User: The target is a fibronectin type-III domain of human tenascin-R, and the binder is a nanobody.

Target: PPEDLRVAGISDRSIELEWDGPMAVTEYVISYQPTALGGLQLQQRVPGDWSGVTITELEPGLTYNISVYAVISNILSLPITAKVATHLSTPQG

Starting nanobody: QLQLVESGGGLVQAGGSMRLSCAASRNINIQPVGWHRQAPGKQRELVAKIRGKRTDYADSVKGRFTISRDNTKNTVYLQMNSLKVEDTAVYYCAAEDTPGGPEYWGQGTQVTVSS

A model of the two together, with the target as the first chain:
Amino acid sequence: PPEDLRVAGISDRSIELEWDGPMAVTEYVISYQPTALGGLQLQQRVPGDWSGVTITELEPGLTYNISVYAVISNILSLPITAKVATHLSTPQG
Amino acid sequence: QLQLVESGGGLVQAGGSMRLSCAASRNINIQPVGWHRQAPGKQRELVAKIRGKRTDYADSVKGRFTISRDNTKNTVYLQMNSLKVEDTAVYYCAAEDTPGGPEYWGQGTQVTVSS
């Protein structure tokens, strides 16, 4: 599994994550969804030689459940998880 | 788009040391970053790669070259020690801007090792 999941940045519509991955990872699967009922679960994949991701096009002011899985030899690891809230948008008059 | 600029090359005597820098136009802390080289008339070859906390090296440079990253400066370094005439080449850094997208390359910096 990935280790040391860190939140490196947050905006109103994005979350930047960093982690430490083991050798032999072919790819990472990042699953994320809002904690609210009816929230849509989405996935993003990055190559195994990456050590982070920027999740974009998120909704402002929501808390997301994020799970990062490593794929090794076509086997999905146990995830490392985080709950991260996006910032509120700046109001427009 | 991602821009990479190599610097630090020049002329050095065999046995000497030199440090190359690869400055990026934006944060490159989460993607793999590689140093490559191309000698005249030869194919470009990967020399060193950094990904997260892990580093990998071509056999020809292992133990002599060290790749490192300064996360605060968007810069990746190649420390080259015990240089040999065979290390003479143009050195390039390369990285993807997005996962699975095209690699971007710098213009290269010439390293010349004299005997």

Where do they meet?

Reply: The nanobody sits on the target loop containing D49, W50 and S51, and reaches the neighbouring strands and the D20 to M23 loop. Numbering is sequential along each chain, with no antibody scheme. All structures and shifts in binding here come from computation, not measurement. The baseline is the best design so far.

User: Binder I30, in CDR1, rests against target E18 and W50 through V53, with a backbone hydrogen bond to S51. Binder D97, in CDR3, grazes target W50. What's the binding outcome of I30Q+D97G?

Reply: A large predicted reduction. No reliable complex emerges, and the two changes' effects can't be separated here. The starting design remains the baseline.

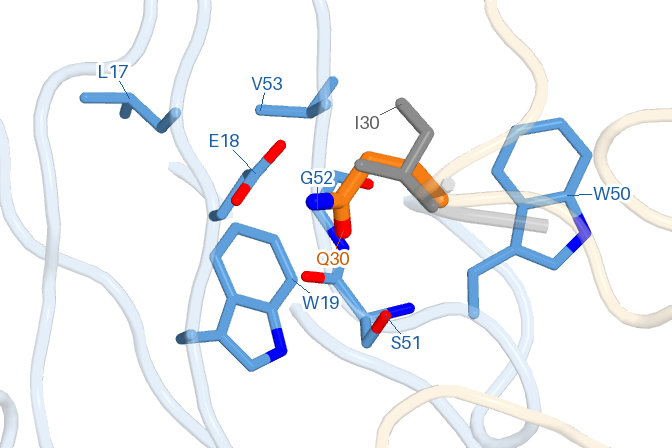
I30Q is overlaid on the baseline pose near target E18, W50 and V53, with the old side chain gray, the new one orange and target residues blue. Only one of the repeated predictions is pictured each time, with dashes for its possible hydrogen bonds; the description keeps to bonds found in a majority of the models.

User: Binder R54, in CDR2, hydrogen-bonds to the target's G21 backbone and touches P22 and M23. Is binding preserved in R54L?

Reply: Yes, essentially preserved in the prediction. Leucine only brushes target G21 and M23, which suggests the arginine's contacts add little. The baseline keeps R54.

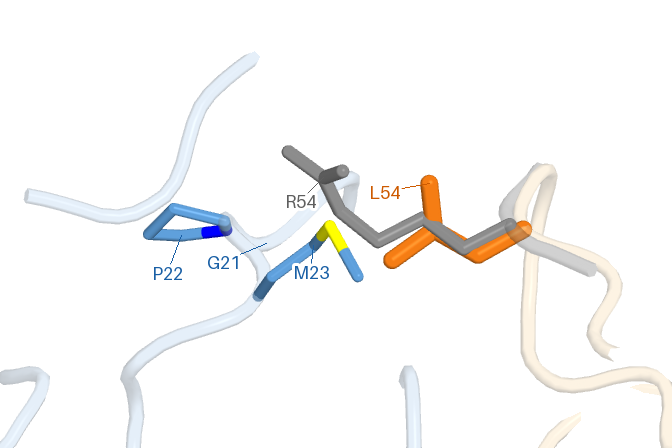
R54L is shown beside target G21, P22 and M23.

User: Binder P32 lies against target D49 and W50, and binder D97 skims that tryptophan. Does P32N+D97G still hold onto the target as well?

Reply: No, it is predicted to hold on far less well, with no dependable placement. Both designs containing D97G fare badly, so glycine may loosen CDR3, though neither isolates it.

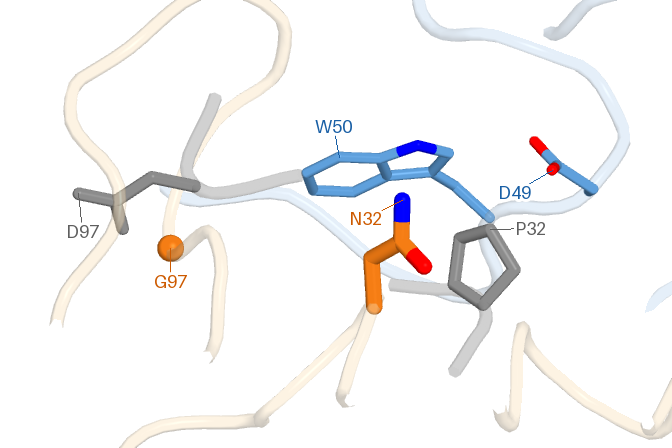
P32N+D97G is shown with target D49 and W50.

User: Binder I30 contacts target E18 and the W50 to V53 stretch. How does I30Q alone stack up against the baseline?

Reply: Ahead of it in predicted binding. Glutamine stays against target W50, G52 and V53 while hydrogen-bonding to T54 and the L17 and V53 backbones. Its main chain bonds to target S51 and G52, and binder N29 gains a backbone bond to target S51. The amide probably satisfies polar groups along these strands that isoleucine cannot. This also implicates D97G in the first design's loss. I30Q joins the baseline.

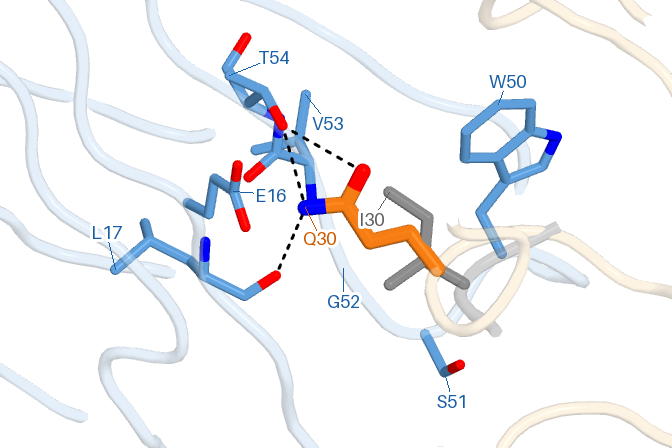
I30Q is shown among target L17, S51, G52, V53 and T54.

User: Binder Q30 now bonds to target L17, V53 and T54. What's the binding outcome of Q30Y?

Reply: A large computed reduction. Tyrosine hydrogen-bonds to target E16 and touches E18 and W50, but the bonds to L17, V53 and T54 disappear, as does binder N29's bond. A bulky ring apparently cannot replace the amide's network.

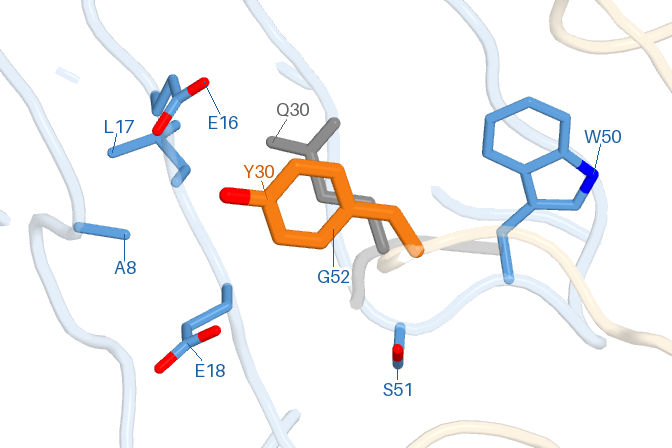
Q30Y appears near target E16, E18 and W50.

User: Binder K53 forms a salt bridge with target D20, and binder P99 leans on target V46 and W50. Is binding preserved in K53A+P99V?

Reply: No, predicted binding falls sharply, leaving no trustworthy pose. Losing the charge pair, proline's rigidity or both could be responsible.

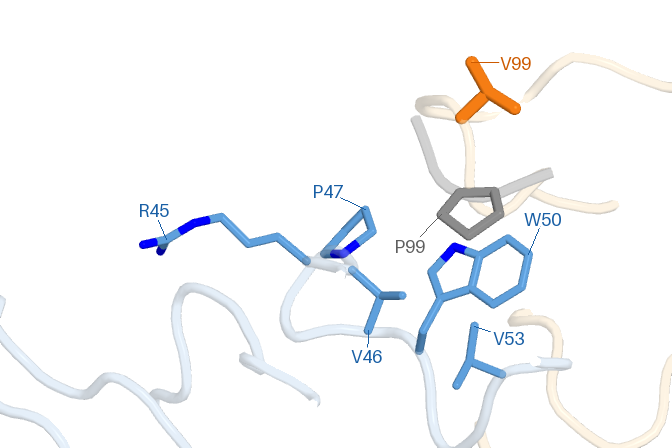
P99V is overlaid on the baseline pose near target V46, P47 and W50.

User: Binder Q31 rests on target W50. Does Q31Y hold on as well as the baseline?

Reply: No, its modelled hold is much weaker. Tyrosine still touches target W50, but binder Q30 and E96 lose their contacts with that residue. Binder N27 gains a bond to target E18, and binder P99 shifts from target V46 to P47. The larger ring seems to unsettle the fit around the tryptophan.

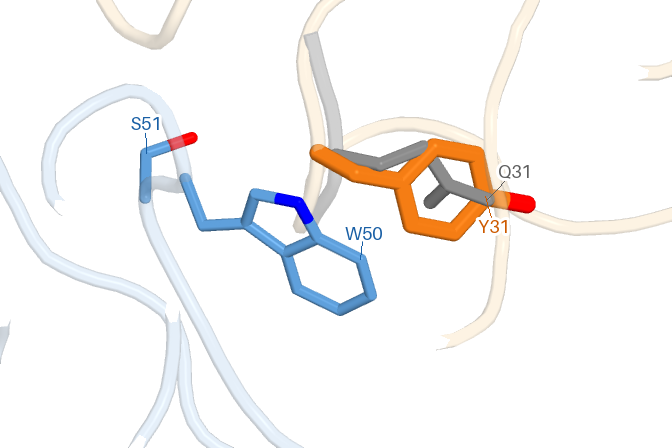
Q31Y is shown beside target W50 and S51.

User: Binder R51 lies against target D49, while binder T98 only just reaches target W50. How does R51G+T98G stack up?

Reply: Far behind the baseline in the prediction, without a convincing complex. Glycines remove side chains and may make both loops too flexible, but neither change can be singled out.

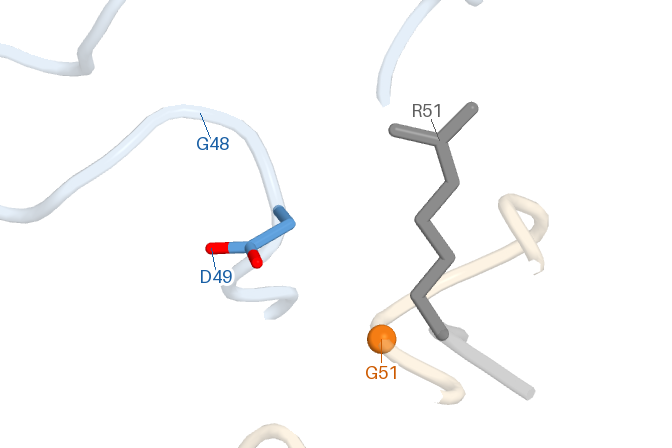
R51G is shown near target G48 and D49.

User: Binder P32 touches target D49 and W50, and binder E96 hydrogen-bonds to that tryptophan. What's the binding outcome of P32N+E96P?

Reply: A predicted improvement. Both new residues sit against target D49 and W50, and the asparagine hydrogen-bonds to target S51 and the G48 and D49 backbones. Binder R51 leaves target D49 and bonds to the G21 and P22 backbones. Binder K49 loses its salt bridge to target D49, and binder N29 its bond to target S51.

The new bonds and a stiffer CDR3 plausibly outweigh those losses, though credit belongs to the pair. Both changes join I30Q in the baseline.

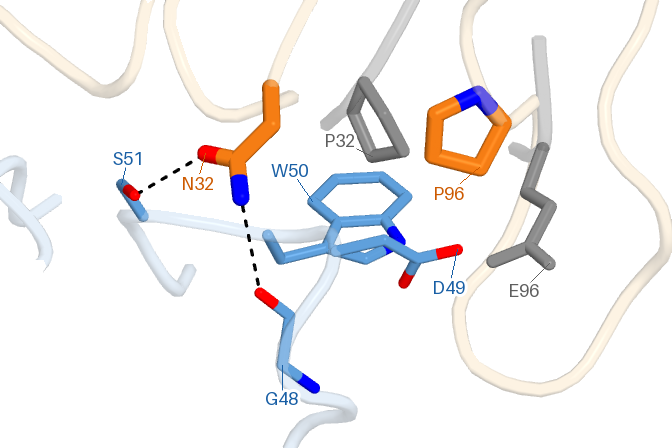
P32N+E96P is shown against target G48, D49, W50 and S51.

User: Binder Q31 contacts target W50, and binder D56 contacts target M23. Is binding preserved in Q31D+D56W?

Reply: No, it is predicted to drop steeply, and the pose is uncertain. The new aspartate might repel target D49, or tryptophan might crowd target M23.

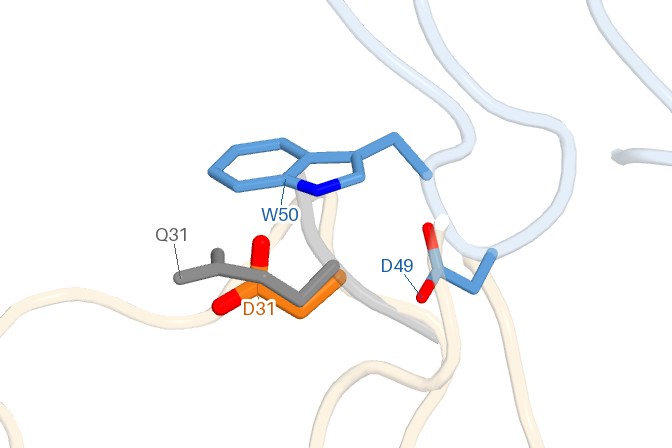
Q31D is overlaid on the baseline pose beside target D49 and W50.

User: Binder P96 nestles against target D49 and W50. Does P96R still hold on as well?

Reply: No, its expected hold is far weaker, with no credible pose. Arginine could in principle pair with target D49, but proline's compact, rigid ring probably suits this spot better.

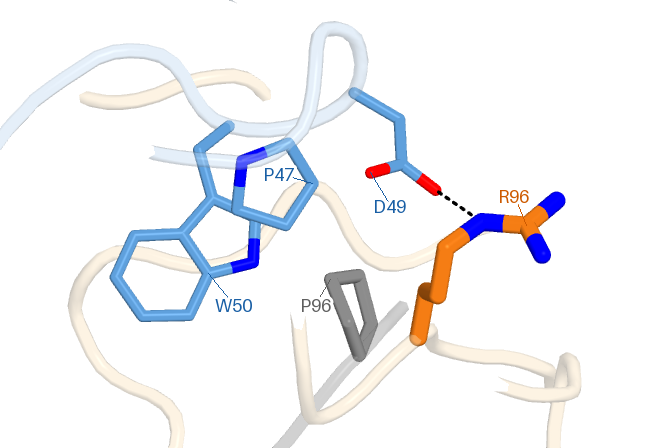
P96R appears with target P47, D49 and W50.

User: The binder's G52 lightly brushes target R6, W19, D20 and S51. How does G52H compare with the baseline?

Reply: Far behind it in computed binding. The complex is too uncertain to read contacts from, but glycine's close surroundings suggest there is little room for a ring.

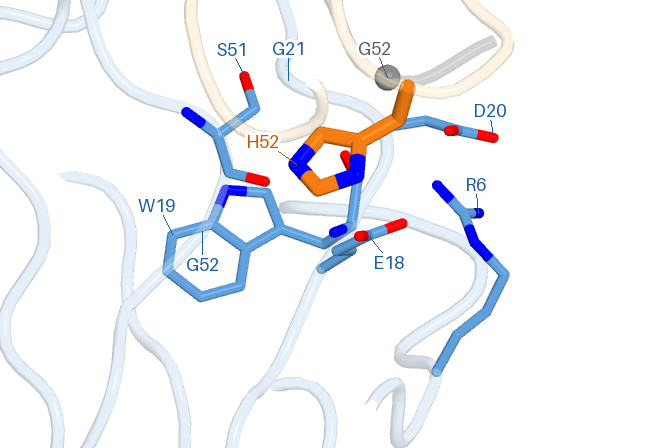
Binder G52H is overlaid on the baseline pose among target R6, W19, D20 and S51.

User: Binder P99 now rests on target P47 and W50. What's the binding outcome of P99V alone?

Reply: A large predicted reduction, with no reliable placement. Valine is also hydrophobic, so proline's shape or backbone restraint likely matters. This change might also account for the K53A+P99V result, leaving binder K53's importance unsettled.

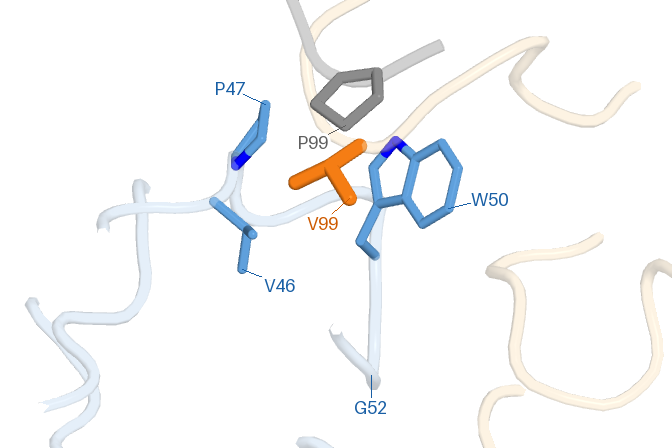
P99V is superimposed on the baseline pose beside target P47 and W50.

User: Binder Q31 lies against target W50. Is binding preserved in Q31K?

Reply: No, it's reduced in the prediction. Lysine still touches target W50, and binder R51 adds contact with target P22, so the contacts don't explain the loss.

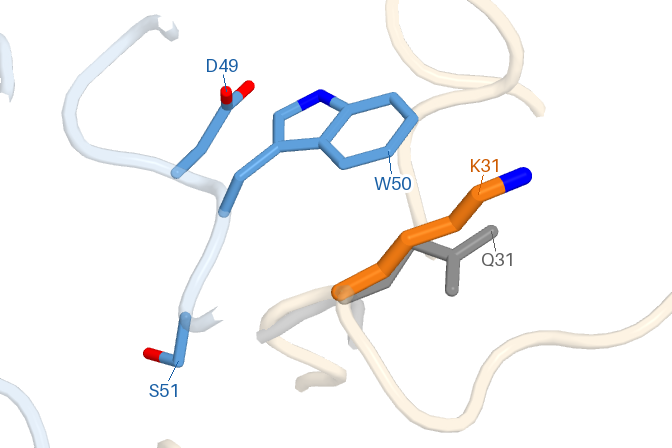
Q31K is shown near target D49, W50 and S51.

User: Binder Q31 and N32 both touch target W50, and the asparagine bonds to target G48, D49 and S51. Does Q31W+N32M hold on as well as before?

Reply: No, it is modelled to hold on much less well, with no clear pose. Methionine cannot reproduce the amide's hydrogen bonds, and tryptophan may be too bulky. Either could contribute.

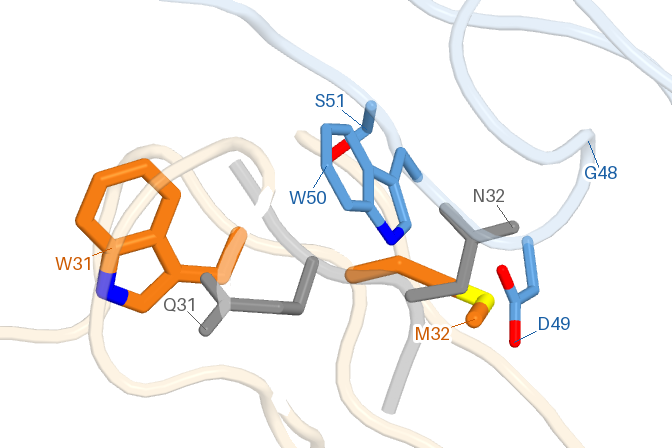
Q31W+N32M is shown with target G48, D49, W50 and S51.

User: Binder D56 sits against target M23. How does D56I stack up?

Reply: Far behind the baseline in predicted binding. A hydrophobic residue beside methionine looks reasonable, and there is no dependable structure to explain the loss. Aspartate may help maintain CDR2's shape, which would also fit the Q31D+D56W result.

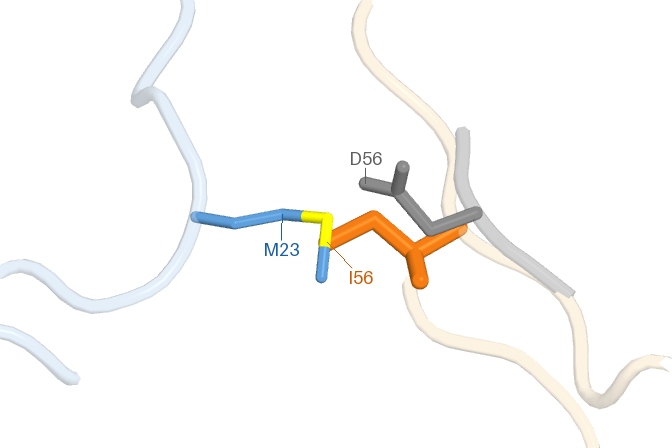
D56I is overlaid on the baseline pose next to target M23.

User: Binder R51 bonds to the target's G21 and P22 backbones and touches M23. What's the binding outcome of R51N?

Reply: A large computed reduction. Asparagine keeps the bond to target G21 and contact with G21 and M23, but loses the P22 bond. Arginine's reach and multiple hydrogen-bond donors probably let it span this loop.

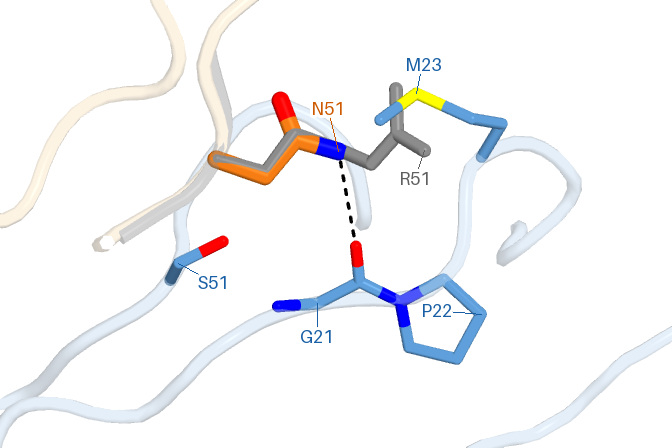
R51N is shown beside target G21, P22 and M23.

User: Which design is best overall?

Reply: I30Q+P32N+E96P, whose predicted binding is far better than the starting design's. Confidence in its modelled interface is moderate.

Final nanobody: QLQLVESGGGLVQAGGSMRLSCAASRNINQQNVGWHRQAPGKQRELVAKIRGKRTDYADSVKGRFTISRDNTKNTVYLQMNSLKVEDTAVYYCAAPDTPGGPEYWGQGTQVTVSS

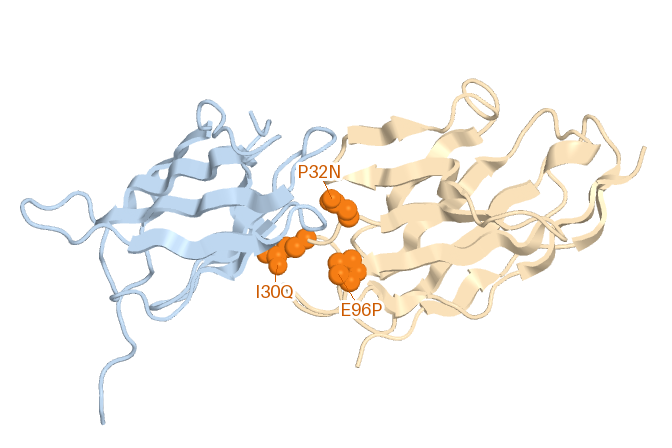
The whole complex is shown with the target pale blue, the binder pale orange and the I30Q+P32N+E96P side chains as orange spheres.

User: What does this target want from a binder?

Reply: The predictions favor a close fit around target W50, flanked by hydrogen bonds to the target's backbone. In CDR1, that means glutamine at 30 to reach target L17, V53 and T54, glutamine at 31 against target W50, and asparagine at 32 along the target's G48 to S51 loop. In CDR3, they favor prolines at 96 and 99 against the tryptophan, though the gain from binder N32 and P96 is seen only jointly.

In CDR2, they favor a long hydrogen-bond donor, arginine, at 51, along with glycine at 52 and aspartate at 56, while position 54 tolerates leucine. They disfavor aromatic rings at binder positions 30, 31 and 52, positive charge at 31 or 96, isoleucine at 56, valine at 99 and probably glycine at 97.